The target is the Retrotransposon Copia-like N-terminal domain-containing protein from Aegilops tauschii subsp. strangulata.

Target sequence: ATSSSTAPANLSGQVTEKLTRTNYILWRTQVTPQLHGAGFFGYVDGSLPEPAKLIVTKDKDGKEDTSPNPLHPVWIHEEQHVLGYLLNNLSKEVLVQVTTID

Starting nanobody, numbered sequentially along the chain: QVQLQESGGGLVQAGGSLRLTCALSERSLRFLSLGWFRQPPGKEREFVASLGWLGIGTHYTDSVKGRFTISRDNAENTLYLQMNSLKTEDTAVYYCAAGRRLLSTSEEYYDYWGQGTQVTVSS

Here is the predicted structure of the unmutated complex.
Amino acid sequence: ATSSSTAPANLSGQVTEKLTRTNYILWRTQVTPQLHGAGFFGYVDGSLPEPAKLIVTKDKDGKEDTSPNPLHPVWIHEEQHVLGYLLNNLSKEVLVQVTTID
Amino acid sequence: QVQLQESGGGLVQAGGSLRLTCALSERSLRFLSLGWFRQPPGKEREFVASLGWLGIGTHYTDSVKGRFTISRDNAENTLYLQMNSLKTEDTAVYYCAAGRRLLSTSEEYYDYWGQGTQVTVSS
């Protein structure tokens, strides 16, 4: 792909209740269409995998050369956007458990 | 720290089924990305299935789609791999793994690994 855009897709929907220990099904029912609608579900189900950090190319003599893959930072930025969206929709009790996993 | 222990491996005839179990020390599986990998004899370890962070999505390698199911039980702190219609090429040591990324098919994004359980599928 040749995309160089860092503008995020529209991933701004709010749940009616932040995730608690007791409301997962309702919460997931609201979050999942948001991810599909923004085209970001692939970051969650793995169908949009992290690209290589480096591009390997060969010159006319077959010698390999490497350079940074411009798609890698775009992928990272978008994956982090999805993570931020999910974190913003967690209750404090749940968020504490996520942040204490070492 | 997260500790993982696989069980449920063994010898099974082709066409049979097995259910692998992975017990995790972490209280809530919902807050980890979870995966199963396998290492066939003489080959590199390869991705099998993953269950996304917060349980939102799943991904399977093409060769197991429709036959294997990843699932979890948060009350028992347990990850499962239900393996149906087993084939001899499914013979491998199976590993469960956990990480803090949303989901990945790559080993480098899983921080915690079990010791593995042997699955042998005979013809």

All structures and binding effects here are computed predictions, not measurements.

## Round 1

Q: If R101M+L103N were the only difference from the starting template, would predicted binding remain the same?

A: No, it would decrease. Both CDR3 substitutions shorten a side chain, and one removes a positive charge. Neither design has a reliable pose, so contacts cannot explain the drop.

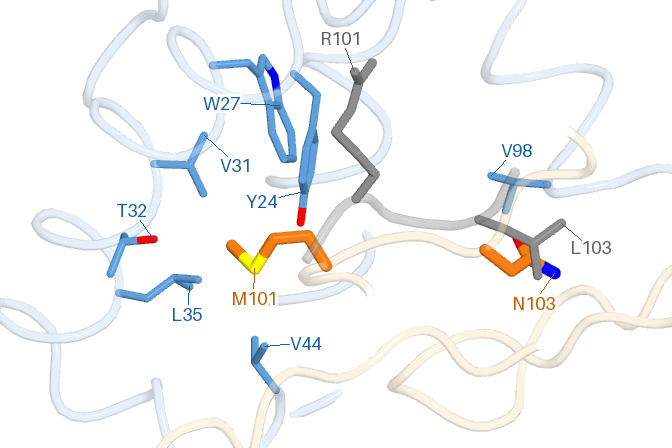
R101M+L103N near target W27, L35 and V44, with the old binder overlaid on the new pose, old side chains gray, new ones orange and target residues blue. Throughout, dashed lines are the polar contacts of just the one model drawn; the discussion ignores those that don't recur across predictions.

## Round 2

Q: Is G52Y+T58S a predicted improvement over the template?

A: No, it's a step backward. CDR2 gains an aromatic ring and loses a methyl group, but the binder's placement remains uncertain.

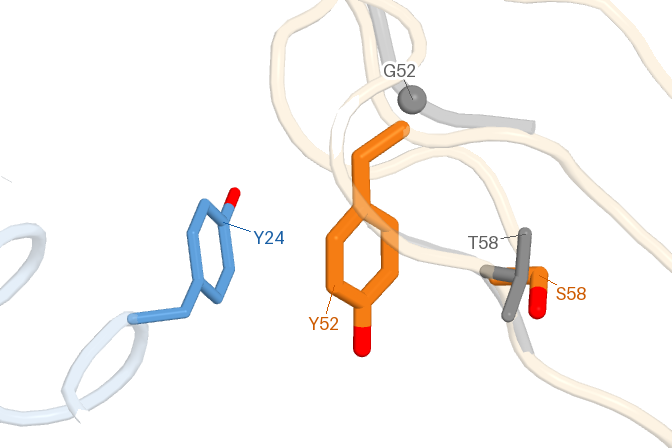
G52Y+T58S near target Y24, with the old binder overlaid on the new pose.

## Round 3

Q: Which direction does predicted affinity move with L54F+Y109I?

A: Downward. CDR2 acquires a ring while CDR3 gives one up, again without dependable contacts to interpret.

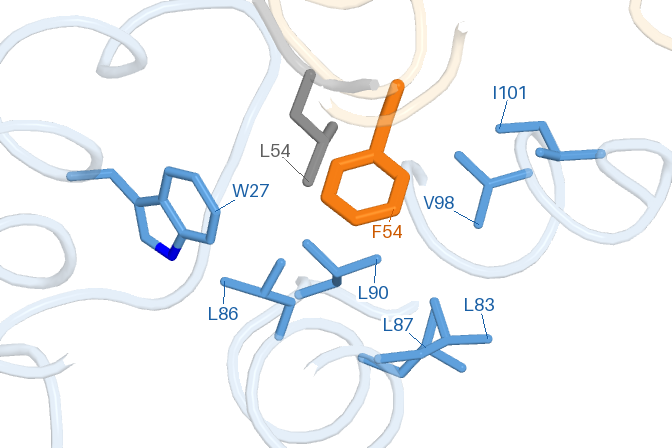
L54F near target W27, L83 and L86.

## Round 4

Q: Does L54I+R100E retain less predicted affinity than the template?

A: Yes, it retains less. A branch moves nearer the CDR2 backbone and a CDR3 charge reverses, but no clear pose shows which matters.

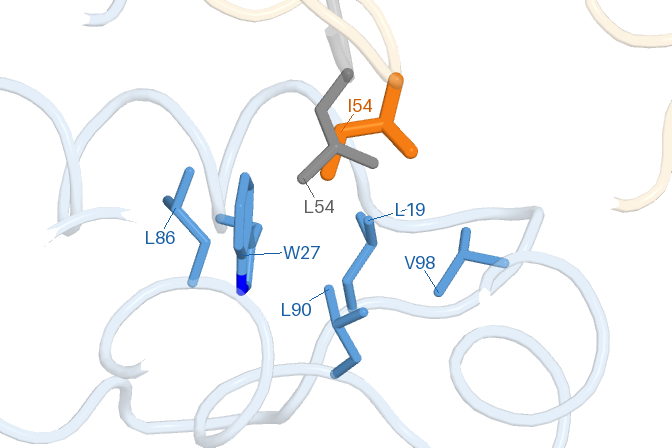
L54I near target L19, W27 and L90.

## Round 5

Q: Does F31Y+R101W+L103F make a better or a worse binder in the model?

A: A worse one. A hydroxyl in CDR1 and two new aromatics in CDR3 leave the docking unresolved. The starting design remains the template.

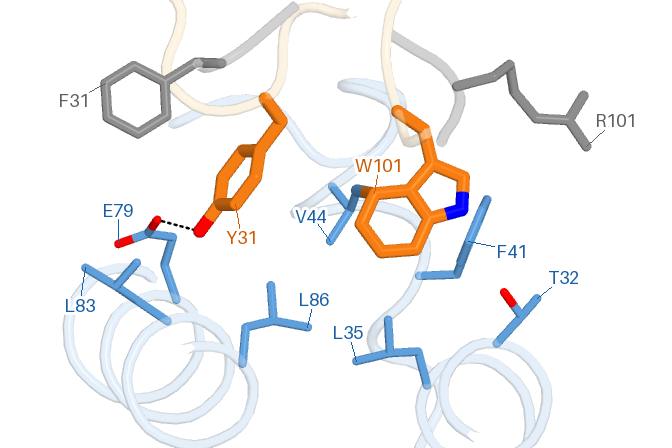
F31Y+R101W near target L35, F41 and L83, with the old binder overlaid on the new pose.

## Round 6

Q: Which tag fits the prediction for I56L+L103S: better, worse or tie?

A: Better, by a wide margin, and a credible pose appears. The binder's L56, in CDR2, nestles against target W27, R28, V44 and L86, while S103, in CDR3, rests against target V44 and D45.

Leucine branches farther from the backbone than isoleucine and may fit this largely nonpolar patch more easily. Serine plausibly lets CDR3 approach a partly polar edge. The two arrive together, so neither earns sole credit, and both enter the template.

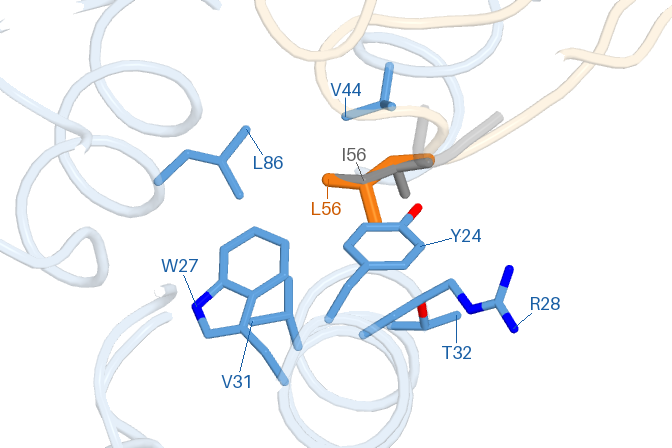
I56L near target W27, R28, V44 and L86.

## Round 7

Q: If W53L+L56I+S103T were the only difference from the template, would predicted binding remain the same?

A: No, it would decrease sharply, and the pose becomes unreliable. In the template, CDR2's W53 covers target L83, L86 and V98, and leucine offers less surface for that job. Isoleucine and threonine both branch next to the backbone, which may crowd the sites that L56 and S103 occupy around target V44.

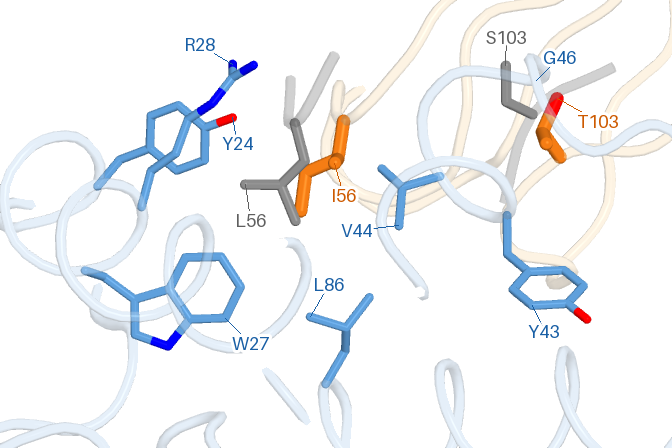
L56I+S103T near target W27, R28, Y43 and V44.

## Round 8

Q: Is G52R+Y109D a predicted improvement over the template?

A: No, it's a large step backward, with no trustworthy pose. The binder's G52 only grazes target V44, where arginine may lack room. Its Y109 lies against and hydrogen-bonds to target E50, so aspartate could bring two negative charges together.

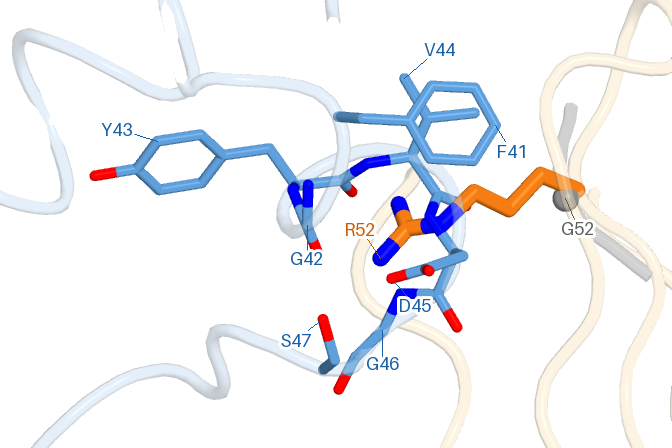
G52R near target F41, V44 and D45, with the two designs superimposed.

## Round 9

Q: Which direction does predicted affinity move with H59N+S103W?

A: Steeply downward, and the docking becomes uncertain. The template's H59, in CDR2, leans on target S47, a contact the smaller asparagine may not keep. Tryptophan is probably too bulky for the place S103 takes beside target V44 and D45.

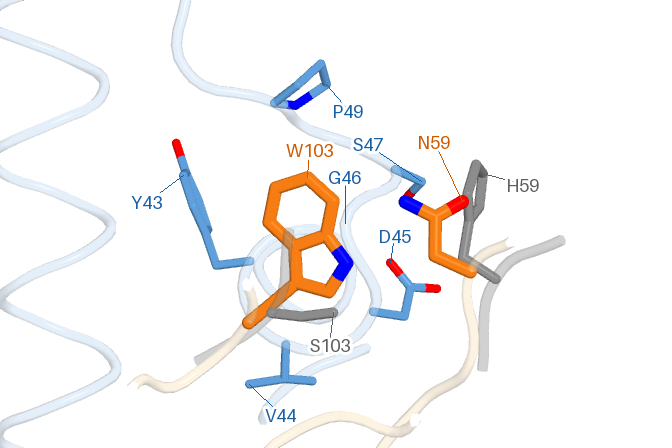
H59N+S103W near target V44, D45 and S47.

## Round 10

Q: Does L56V+G57L retain less predicted affinity than the template?

A: Yes, much less, and no clear pose survives. Valine is shorter than L56 and branches like isoleucine, so it may fill the patch by target W27 and L86 poorly. The binder's G57 skims target F41 and D45, where leucine could crowd the surface or restrict the loop.

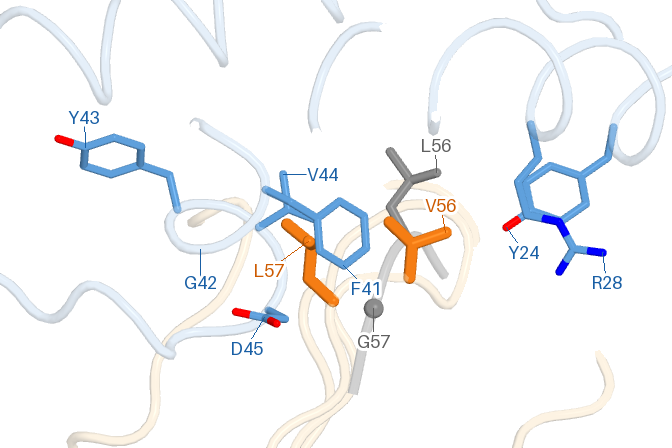
L56V+G57L near target R28, F41 and V44, with the two designs superimposed.

## Round 11

Q: Does S50T+L56V+G57D make a better or a worse binder in the model?

A: A far worse one, without a dependable pose. The binder's S50 and G57 both brush target D45. Threonine adds bulk there and aspartate adds a like charge. Valine at 56 is shared with the previous round, which makes it a suspect but does not isolate it.

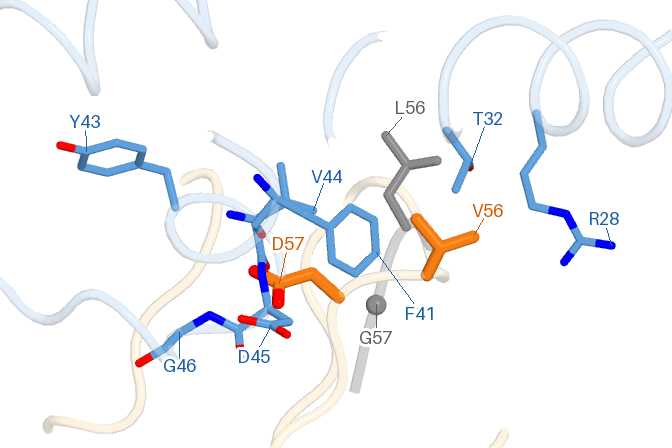
L56V+G57D near target R28, V44 and D45, with the two designs superimposed.

## Round 12

Q: Which tag fits the prediction for W53T+L54I+L102Y: better, worse or tie?

A: Worse, by a lot, and the placement is no longer clear. Three hydrophobic contacts change at once. Threonine removes the binder's ring from target L83 and L86. Isoleucine reshapes L54, which touches target L19 and W27. Tyrosine may overfill the site where CDR3's L102 sits among target Y43, V44, E79, V82 and L83.

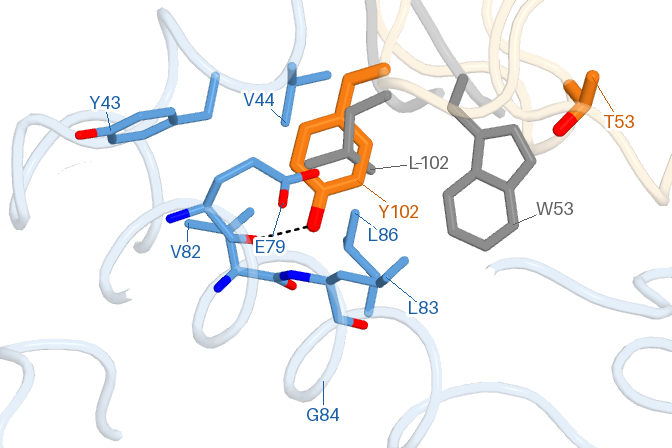
W53T+L102Y near target Y43, V82, L83 and L86.

## Round 13

Q: If L54V+G55P+G57N were the only difference from the template, would predicted binding remain the same?

A: No, it would fall greatly, leaving the pose in doubt. The backbones of the binder's L54 and G55 both hydrogen-bond to target Y24. Proline lacks an amide hydrogen, and replacing both glycines restricts the turn, so those bonds are plausibly disrupted. Valine also has less reach toward target L19 and W27.

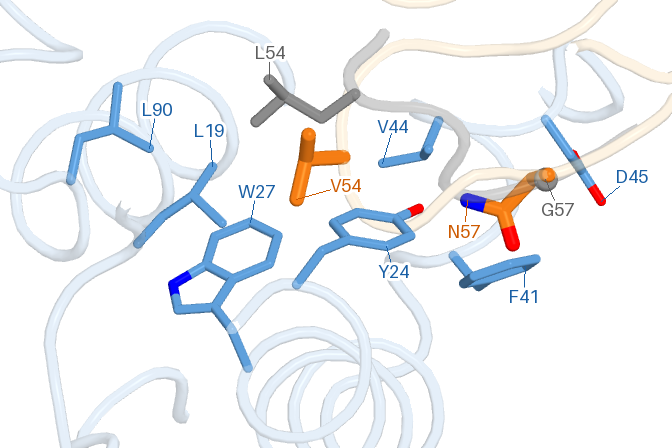
L54V+G57N near target L19, Y24, W27 and D45, with the two designs superimposed.

## Round 14

Q: Is F31Q+R100K a predicted improvement over the template?

A: No, it's on par. In CDR1, Q31 keeps F31's contacts with target Q97 and V98 but loses V94. In CDR3, K100 touches target D102 but lacks R100's salt bridge to it and its contact with target I101.

The binder's S103 gains a hydrogen bond to the backbone of target D45. This may offset the losses, or those contacts may matter little. The template is unchanged.

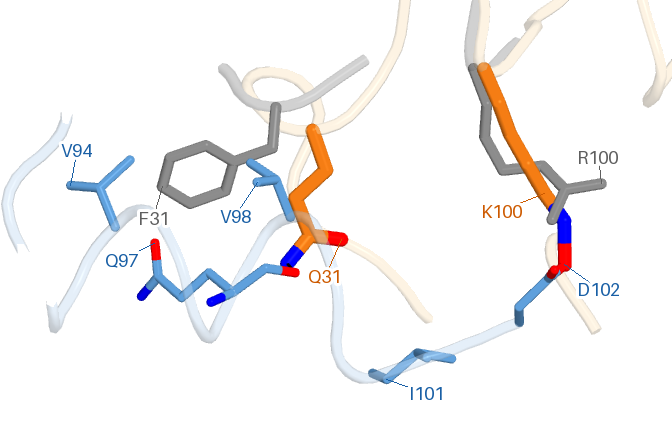
F31Q+R100K near target V94, Q97, V98 and D102.

## Round 15

Q: Which direction does predicted affinity move with W53F+Y109S?

A: Upward. The binder's F53 keeps a ring on target L83 and L86 while giving up V98. S109 loses tyrosine's hydrogen bond and only grazes target E50.

The new contacts lie elsewhere: the binder's R101 meets target W75, and L102 makes a backbone hydrogen bond to target E79. F31 reaches target I101 as the binder's R27 and L32 stop packing against it. The smaller side chains may let the loops settle differently, though their separate effects are unknown. Both join the template.

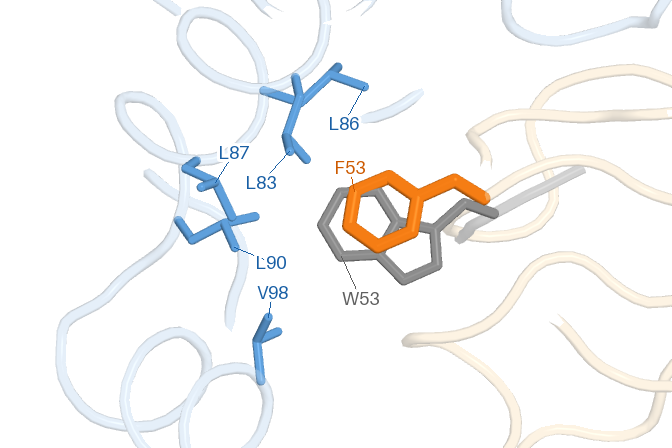
W53F near target L83, L86 and V98.

## Round 16

Q: Does R30S+L32Y+G99S retain less predicted affinity than the template?

A: No, it holds more. In CDR1, S30 gives up arginine's hydrogen bond to target Q97 and only brushes Q97 and V98. L32 grazes target I101 in the template, whereas Y32 makes no lasting contact. Neither does glycine or serine at 99 in CDR3.

Elsewhere, the binder's R27 gains a salt bridge to target D102, and S103 a hydrogen bond to the backbone of target V44. F31 loses target V94 and I101, and H59 loses target S47. The substituted residues' own contacts do not explain the gain, which may come from altered loop shape. All three are kept.

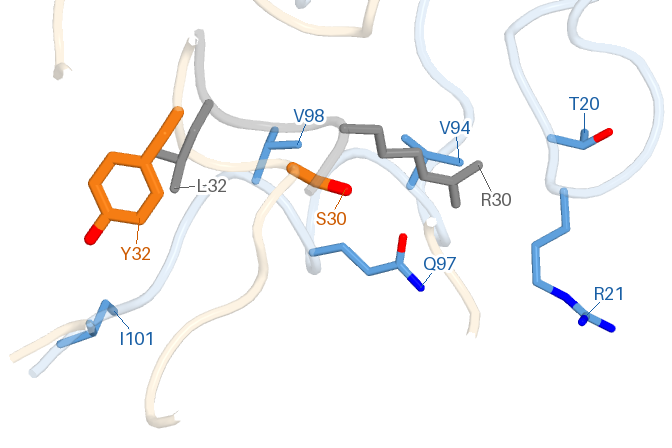
R30S+L32Y near target Q97, V98 and I101.

## What the predictions favor

The best design carries R30S+L32Y+W53F+I56L+G99S+L103S+Y109S. It is predicted to bind far better than the start, with moderate confidence in its interface.

Final sequence: QVQLQESGGGLVQAGGSLRLTCALSERSLSFYSLGWFRQPPGKEREFVASLGFLGLGTHYTDSVKGRFTISRDNAENTLYLQMNSLKTEDTAVYYCAASRRLSSTSEESYDYWGQGTQVTVSS

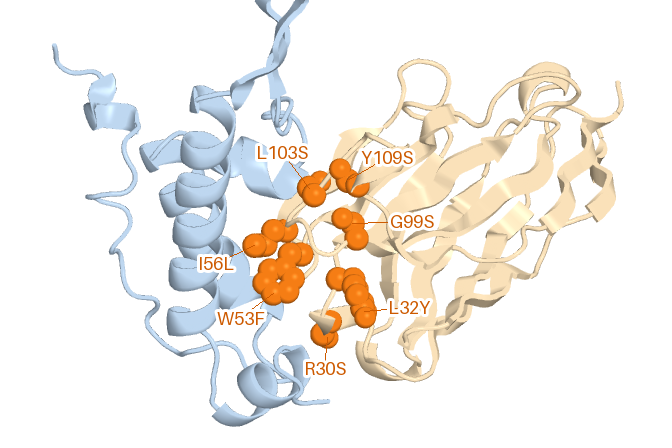
The final complex, with the target pale blue, the binder pale orange and side chains that differ from the start as orange spheres.

The predictions favor a hydrophobic center built from CDR2 and CDR3. It has an aromatic at binder position 53 on target L83 and L86, leucine at 54 on target W27, leucine at 56 among target W27, R28, V44 and L86, and leucine at 102 among target Y43, V44, E79, V82 and L83.

Polar contacts surround this center. The backbone at binder positions 54 and 55 bonds to target Y24, and a small serine at 103 bonds to the backbone of target Y43, V44 and G46. The binder's R27 and R101 form salt bridges with target D102 and E50, respectively. Positions 30, 31, 100 and 109 appear more tolerant.

The modelled results argue against isoleucine or valine at 54 and 56, nonaromatic residues at 53, extra bulk at 102 or 103, replacing the glycines at 52, 55 and 57, and placing acids near target D45 or E50. Every round combines substitutions, so each of these preferences remains an inference.